# Mutations in an antibody Fv directed at CutA

The target was the divalent-cation tolerance protein CutA from Actinomycetes.

Target sequence: MTAENVVVTTTTDSEDAARSLAAGAIEARLGACAQVLGPVTSVYRWEGAVQTEPEWRVEIKTTARRSEELTAHLLEHHTYDTPEVITTPITGGSPAYLSWLAEETR

Starting Fv, numbered sequentially along its heavy (H:) and light (L:) chains: VH: QVQLVQSGAEVKKPGSSVKVSCKASGGSFRKYIISWVRQAPGQGLEWMGGIIIIYDITNYAQKFQGRVTITADESTSTAYMELSSLRSEDTAVYYCARALKQRGHIRFDVWGKGTTVTVSS VL: QSVLTQPPSVSAAPGQKVTISCSGSSSNIGSYGVSWYQQLPGTAPKLLIYDNKPGSSGIPDRFSGSKSGTSATLGITGLQTGDEADYYCGTADKSLKLGLVFGGGTKLTVL

Predicted starting complex, target first:
Amino acid sequence: MTAENVVVTTTTDSEDAARSLAAGAIEARLGACAQVLGPVTSVYRWEGAVQTEPEWRVEIKTTARRSEELTAHLLEHHTYDTPEVITTPITGGSPAYLSWLAEETR
Amino acid sequence: QVQLVQSGAEVKKPGSSVKVSCKASGGSFRKYIISWVRQAPGQGLEWMGGIIIIYDITNYAQKFQGRVTITADESTSTAYMELSSLRSEDTAVYYCARALKQRGHIRFDVWGKGTTVTVSS
Amino acid sequence: QSVLTQPPSVSAAPGQKVTISCSGSSSNIGSYGVSWYQQLPGTAPKLLIYDNKPGSSGIPDRFSGSKSGTSATLGITGLQTGDEADYYCGTADKSLKLGLVFGGGTKLTVL
Repeated sequence: MTAENVVVTTTTDSEDAARSLAAGAIEARLGACAQVLGPVTSVYRWEGAVQTEPEWRVEIKTTARRSEELTAHLLEHHTYDTPEVITTPITGGSPAYLSWLAEETR
Repeated sequence: QVQLVQSGAEVKKPGSSVKVSCKASGGSFRKYIISWVRQAPGQGLEWMGGIIIIYDITNYAQKFQGRVTITADESTSTAYMELSSLRSEDTAVYYCARALKQRGHIRFDVWGKGTTVTVSS
Repeated sequence: QSVLTQPPSVSAAPGQKVTISCSGSSSNIGSYGVSWYQQLPGTAPKLLIYDNKPGSSGIPDRFSGSKSGTSATLGITGLQTGDEADYYCGTADKSLKLGLVFGGGTKLTVL
């Protein structure tokens, strides 16, 4: 059961970096639409202690066919040592939007 | 792997400017964060500023704001630090370093060998 | 005047253990991981330890790092004459976006 459409998500530590990652992915036609969300509060463990930091989240709608290339693109343009790039299936959506998504990531 | 090669020593007069270069090899330069750190004779390390090359985002230490300019040229894989209005207390070794960043956590994992700048009349 | 406080010097005999302290505040050590830099005489600094991990695969396991609250510690066991160097702690600070604040450095002498 492999979804045909996915959201690829990454995070970074500034709005400018997030906007750059989003724009680059769309310009390369690796995603149809990207949203920049933030600041979000990231909570994580670091050397045994819980840390809290603001981050900006980028959510990119694309097809499963383009997701591996999009992941590689985001890794190449990300400046973190170990960037988050994860893929989440889109299990449904409005037909016109999903058709447009497929067209823009061709 | 990644190496940073800096320009040679410079002797400057007070009031002039110096521009130090830092050429990178062994990786994808556009992804780098390059920082500049100086060390006066017998003194400690002092961060001056840095650049996220791919985003062209700079950040400068308050002490140097207005006198330091950090730039990068992707076509030559070279970062530059220019310090203006030089004084004798600017005599130091100037290092470039690559920063690795994960959220707010930062470390400098690769260092150039340093460029000695001597400011004397 | 460094943002982080280190003792100016420490010494011990070959084979002994030494620790080097680094004190900061909630805006730096209390919030971010600490890195340690070794500067051998006449050379550039080298990343020795970040957090509790070696900076590169060539760093002996006799070097260790830890922190608690707003203080960090570099531990060195089995001291060798080649360990004579200046040691700097560094960490991010909430006032900076791309930089480190450093300690004043600790000169290690192996007697």

All structures and effects on binding were computed by prediction, and none was measured.

## H:R103D and L:N52K

The first mutant combined H:R103D in CDR-H3 with L:N52K in CDR-L2. On the target, whose residues carry no prefix, H:R103 had rested against Y44 and Y80 and formed a salt bridge with E55, while the backbone of L:N52 had hydrogen-bonded to E47. The predicted verdict for binding was severe impairment. No reliable placement of the mutant emerged. An aspartate facing E55 would plausibly be repelled, although the two mutations could not be judged separately.

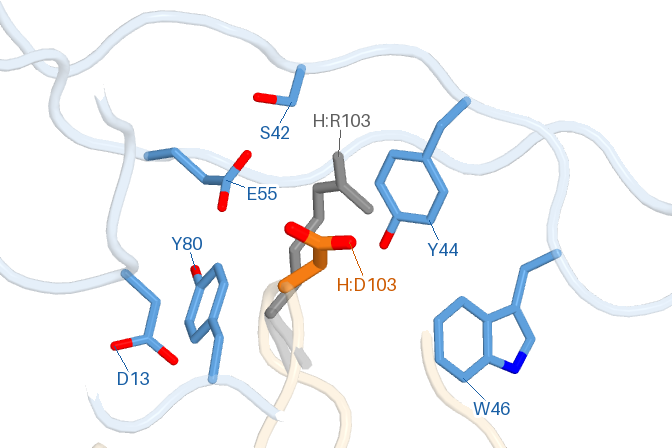
H:R103D is shown with target D13, Y44, E55 and Y80, with the old side chain in gray, the new one in orange and target residues in blue. The close-ups each come from a single predicted structure, whose polar contacts are dashed; a bond that most other predictions lack is treated as absent in the text.

## L:S31L

L:S31L altered a CDR-L1 serine that only grazed Q51. The mutant was predicted to be comparable to the current lead, still the starting Fv, and was not kept. Leucine remained just as peripheral, so its extra bulk apparently found nothing to bury.

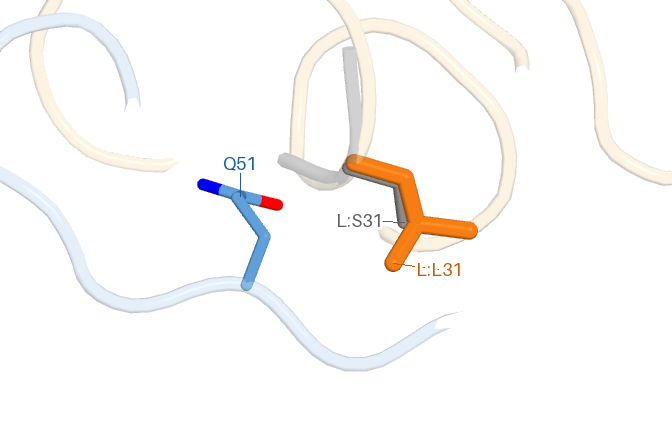
L:S31L is shown beside target Q51.

## H:Q102E and H:R103G

H:Q102E and H:R103G changed adjacent CDR-H3 residues. H:Q102 had lain against W46, Y80 and T82, hydrogen-bonding to the T82 backbone, and H:R103 had paired with E55. Together they gave a greatly compromised predicted affinity. The binding geometry could not be modelled with confidence. Removing a positive charge and adding a negative one probably suited this acidic surface poorly.

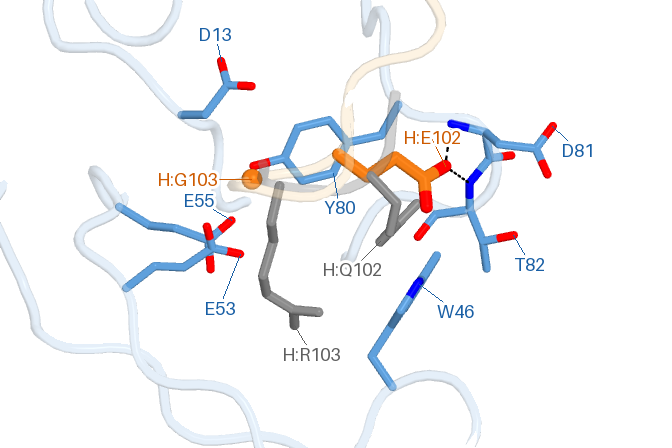
H:Q102E and H:R103G are shown with target W46, E55, Y80 and T82.

## H:Y55H and L:G33S

This mutant carried H:Y55H in CDR-H2 and L:G33S in CDR-L1. The tyrosine had contacted A17, S20 and T79 and hydrogen-bonded to the H77 backbone, whereas the glycine had scarcely reached W46. The mutant was predicted to bind better and became the current lead.

Histidine kept the backbone bond, exchanged T79 for L21 and added a hydrogen bond to S20, while L:S33 hydrogen-bonded to W46. Nearby, H:I57 settled against A17, although H:S28 lost its bond to E76. Either new polar contact could have contributed to the gain.

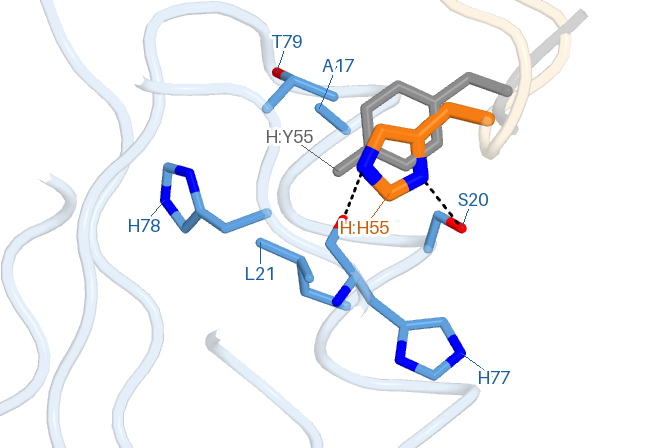
H:Y55H is shown with target A17, S20, L21, H77 and T79.

## L:K97S

L:K97S shortened a CDR-L3 residue with no persistent target contact. Modelling left affinity about where it was, and the mutation was not retained. Serine also stayed clear of the target, which probably explained the indifference.

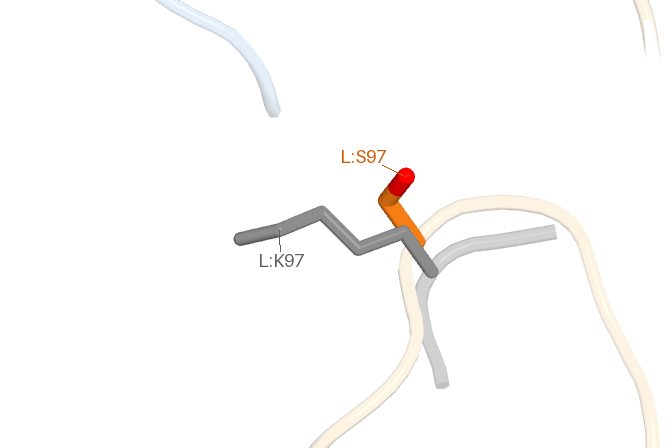
L:K97S is shown with no target residue close enough to be drawn.

## L:D51K

L:D51K reversed a charge in CDR-L2, where the aspartate had hydrogen-bonded to W46 but also pressed against the like-charged E47. The change seemed to help predicted binding greatly, and the mutant became the current lead. Lysine lay against W46 and E47, and L:S33 gained a hydrogen bond to E47. Since no salt bridge appeared at L:K51, relief of repulsion was the likeliest cause, evidently outweighing the lost bond to W46.

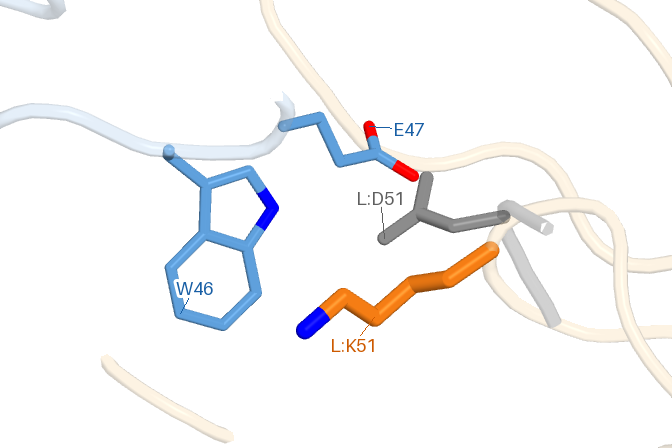
L:D51K is shown with target W46 and E47.

## H:I33T and H:I57Y

H:I33T and H:I57Y replaced isoleucines that had rested on T79 (from CDR-H1) and on helical D16 and A17 (from CDR-H2), respectively. Binding was predicted to be strongly impaired. Neither replacement held a lasting contact, and H:H55 lost L21. Threonine may have been too small and polar, or tyrosine too bulky, to reproduce the fit of isoleucine.

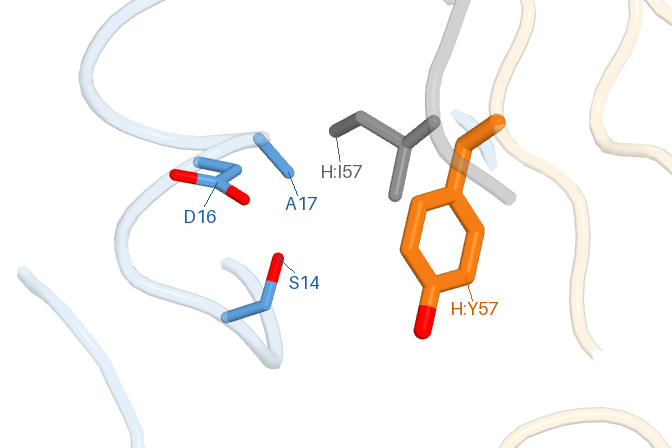
H:I57Y is shown with target S14, D16 and A17.

## H:R103V and L:Y32F

H:R103V was paired with L:Y32F in CDR-L1. In the current lead, the arginine lay along Y44, E53, E55 and Y80 and bridged to E55, while the tyrosine merely brushed E53. The mutant was computed to be a much weaker binder.

Valine touched the same residues but could not form the salt bridge, and the H:G104 backbone lost its hydrogen bond to E53. Phenylalanine stayed marginal. This suggested that nonpolar contact could not replace the arginine's charge, though H:R103V was not tested alone.

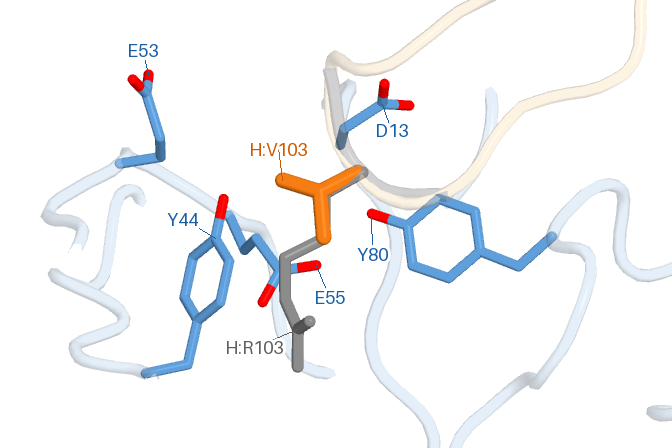
H:R103V is shown with target Y44, E53, E55 and Y80.

## H:H55N

H:H55N replaced the histidine that nestled among A17, S20, L21 and H77 and hydrogen-bonded to S20 and the H77 backbone. Predicted affinity was compromised. Asparagine preserved only the bond to S20; H:I57 also lost D16 and A17, and H:Q102 lost a bond to the D81 backbone. Hydrogen bonding to S20 thus appeared insufficient without a ring to fill the site.

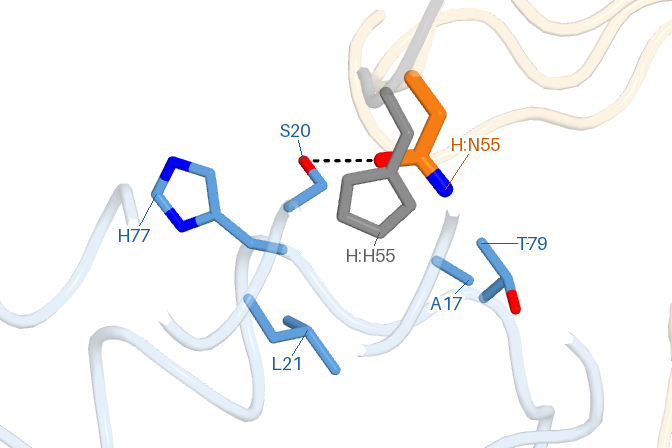
H:H55N is shown with target A17, S20, L21 and H77.

## H:L100K and L:Y50L

H:L100K in CDR-H3 accompanied the framework mutation L:Y50L. The original residues had made only glancing contact, with D81 and W46 respectively. This variant was expected to bind worse than the current lead. Lysine formed no salt bridge with D81, leucine fell out of contact, and L:K51 lost W46 and E47. The tyrosine may have supported its neighbour L:K51, but the cost could not be assigned to either mutation.

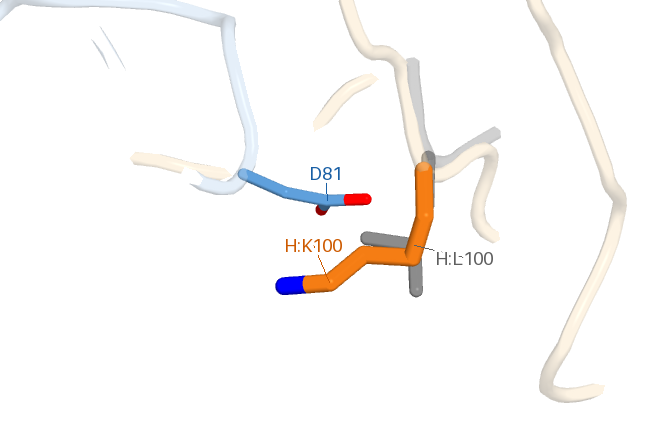
H:L100K is shown beside target D81.

## H:H55Y and H:L100Y

H:H55Y restored the original tyrosine in place of the histidine bonded to S20, and H:L100Y enlarged the leucine skirting D81. The model put affinity far lower than before.

H:Y55 contacted the helices and T79 but lacked the S20 bond, and H:Y100 hardly reached T79 and D81. H:K101 and H:R103 gained contacts with D13, and H:K31 with the H78 backbone, while the backbone bonds from H:K101 to D81 and H:G104 to E53 disappeared. A disturbed CDR-H3 may therefore have mattered as much as the reversion.

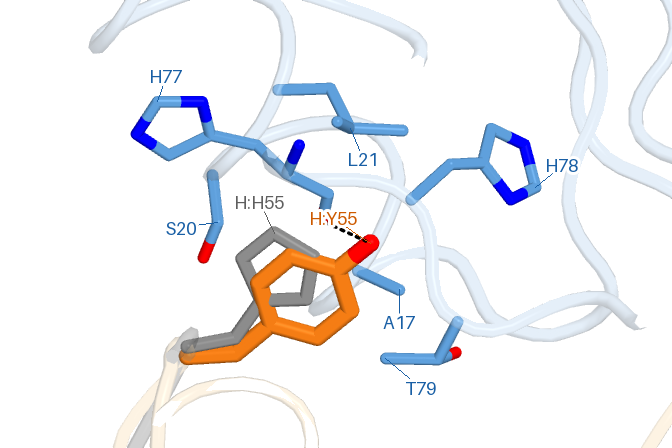
H:H55Y is shown with target A17, S20, L21, H77 and T79.

## L:Y32W

L:Y32W enlarged the aromatic residue at the fringe of E53. The change seemed to do little to predicted binding and was not adopted. Tryptophan made fuller contact with E53, but a ring against an acidic side chain presumably offered little. This tolerance hinted that H:R103V had been the costlier partner of L:Y32F.

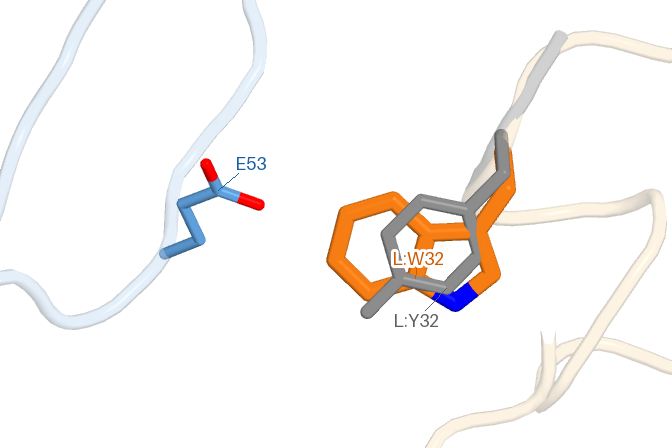
L:Y32W is shown beside target E53.

## H:R103G and L:S33G

H:R103G and L:S33G removed the arginine paired with E55 and the serine hydrogen-bonded to W46 and E47. The computed result was a large impairment. H:G103 only skimmed D13, E55 and Y80, and L:G33 had no stable contact. Stripping side chains from two separate sites probably accounted for the loss, in unknown proportions.

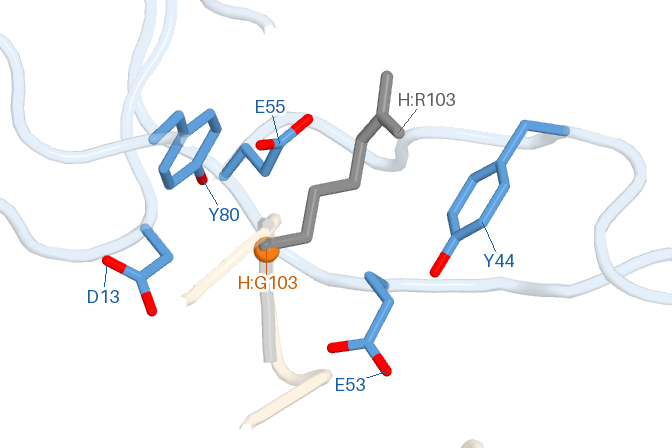
H:R103G is shown with target D13, Y44, E53, E55 and Y80.

## H:K101Y

H:K101Y replaced a CDR-H3 lysine that formed a salt bridge with D13 and a backbone-to-backbone hydrogen bond with D81. The mutant was a weaker predicted binder than the current lead.

Tyrosine kept the backbone bond, hydrogen-bonded to D13 and lay against T79 and Y80. H:I52, H:I54 and H:L100 gained contacts, but H:H55 lost A17 and S20. The added packing apparently could not repay the lost charge pair and the loosened hold on the helix.

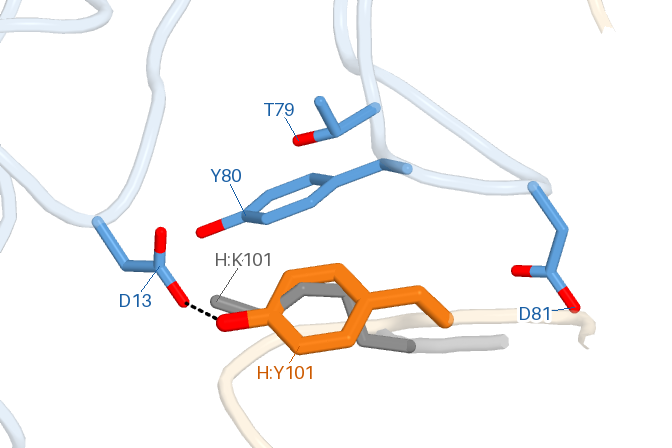
H:K101Y is shown with target D13, T79, Y80 and D81.

## H:R30K and H:I57N

H:R30K changed a CDR-H1 arginine that lightly touched H77 in the current lead, and H:I57N changed the isoleucine covering D16 and A17. Predicted affinity was reduced. Lysine remained peripheral, asparagine disengaged, and H:H55 lost S20 and L21. As in the mutant containing H:I57Y, the histidine's contacts suffered, suggesting that H:I57 helped to seat it.

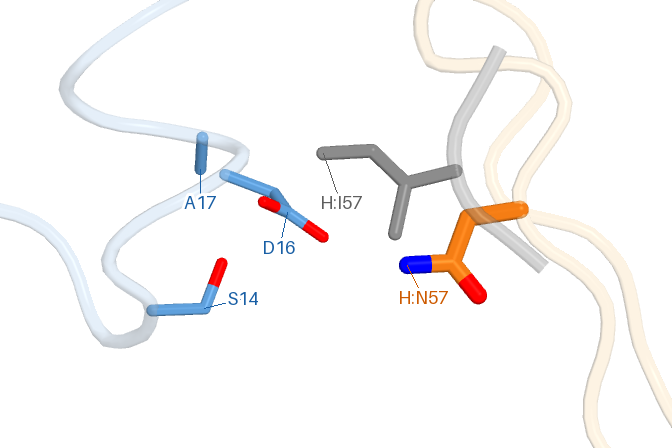
H:I57N is shown with target S14, D16 and A17.

## H:H105P and L:K51D

H:H105P replaced a CDR-H3 histidine that hydrogen-bonded to Y44 and leaned on W46, while L:K51D reverted the lysine beside W46 and E47. This variant was predicted to bind far worse.

The Fv shifted on the target, leaving proline at the margin of Q51 and E53 and aspartate hydrogen-bonded to Q51. New contacts, including a salt bridge from H:R103 to E84, came with the loss of bonds to the D81 and T82 backbones. Renewed repulsion from E47 and proline's inability to donate a hydrogen bond were both plausible causes.

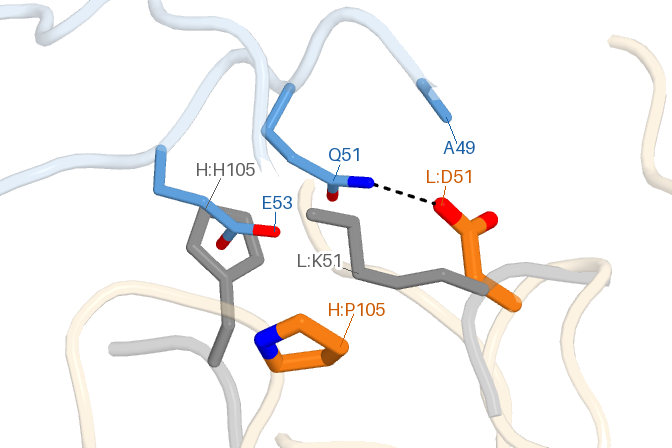
L:K51D and H:H105P are shown with target A49, Q51 and E53, with the old binder laid onto the new pose.

## H:L100R and L:A92N

H:L100R replaced the leucine at the edge of D81, and L:A92N replaced a CDR-L3 alanine without lasting target contact. The model suggested higher affinity than before, and the mutant became the current lead.

Arginine formed a salt bridge with D81, while asparagine stayed away from the target. The bridge was the likelier source of the gain, although it was not isolated. Lysine had formed none in its own mutant, so arginine's reach and broad guanidinium group may have mattered beyond charge.

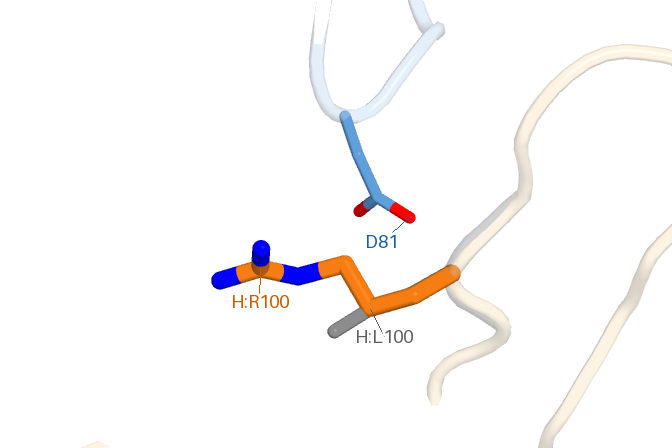
H:L100R is shown beside target D81.

## The final design and the target's preferences

The best design carried H:Y55H, H:L100R, L:G33S, L:D51K and L:A92N. It had a confidently modelled interface and was predicted to bind far better than the starting Fv.

Final sequence: VH: QVQLVQSGAEVKKPGSSVKVSCKASGGSFRKYIISWVRQAPGQGLEWMGGIIIIHDITNYAQKFQGRVTITADESTSTAYMELSSLRSEDTAVYYCARARKQRGHIRFDVWGKGTTVTVSS VL: QSVLTQPPSVSAAPGQKVTISCSGSSSNIGSYSVSWYQQLPGTAPKLLIYKNKPGSSGIPDRFSGSKSGTSATLGITGLQTGDEADYYCGTNDKSLKLGLVFGGGTKLTVL

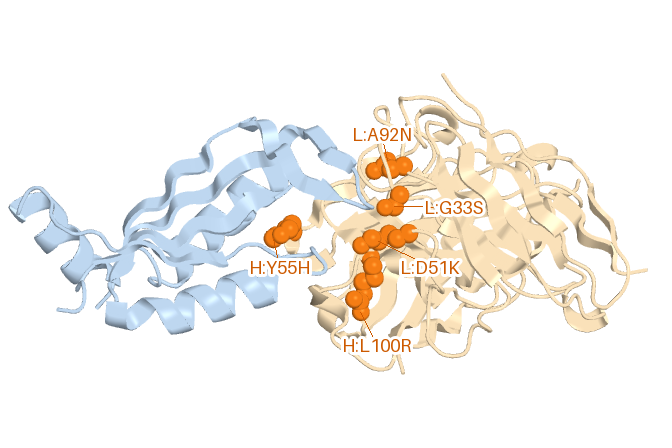
The whole final complex is shown with the target in pale blue, the binder in pale orange and the side chains that differ from the start as orange spheres.

The predictions favored a basic CDR-H3 matched to the target's acidic residues: H:K101 for D13, H:R103 for E55, and H:R100 with H:R107 for D81. Every mutant lacking H:R103 fared far worse, although each carried a second mutation. H:Q102 and H:H105 supplied hydrogen bonds and packing around Y44, W46, Y80 and T82.

Near W46 and E47, the predictions favored lysine at L:51 and a small hydrogen-bonding side chain at L:33; the unmutated framework residue L:K67 also bridged to E47 in the final model. At the helices, they favored histidine at H:55, which combined a ring with bonding to S20, alongside isoleucine at H:57 and, against T79, at H:33.

They disfavored acidic residues facing E47 or E55, and the exchange of salt bridges for packing alone. The substitutions L:S31L, L:Y32W and L:K97S, at or beyond the rim of the interface, brought no predicted benefit.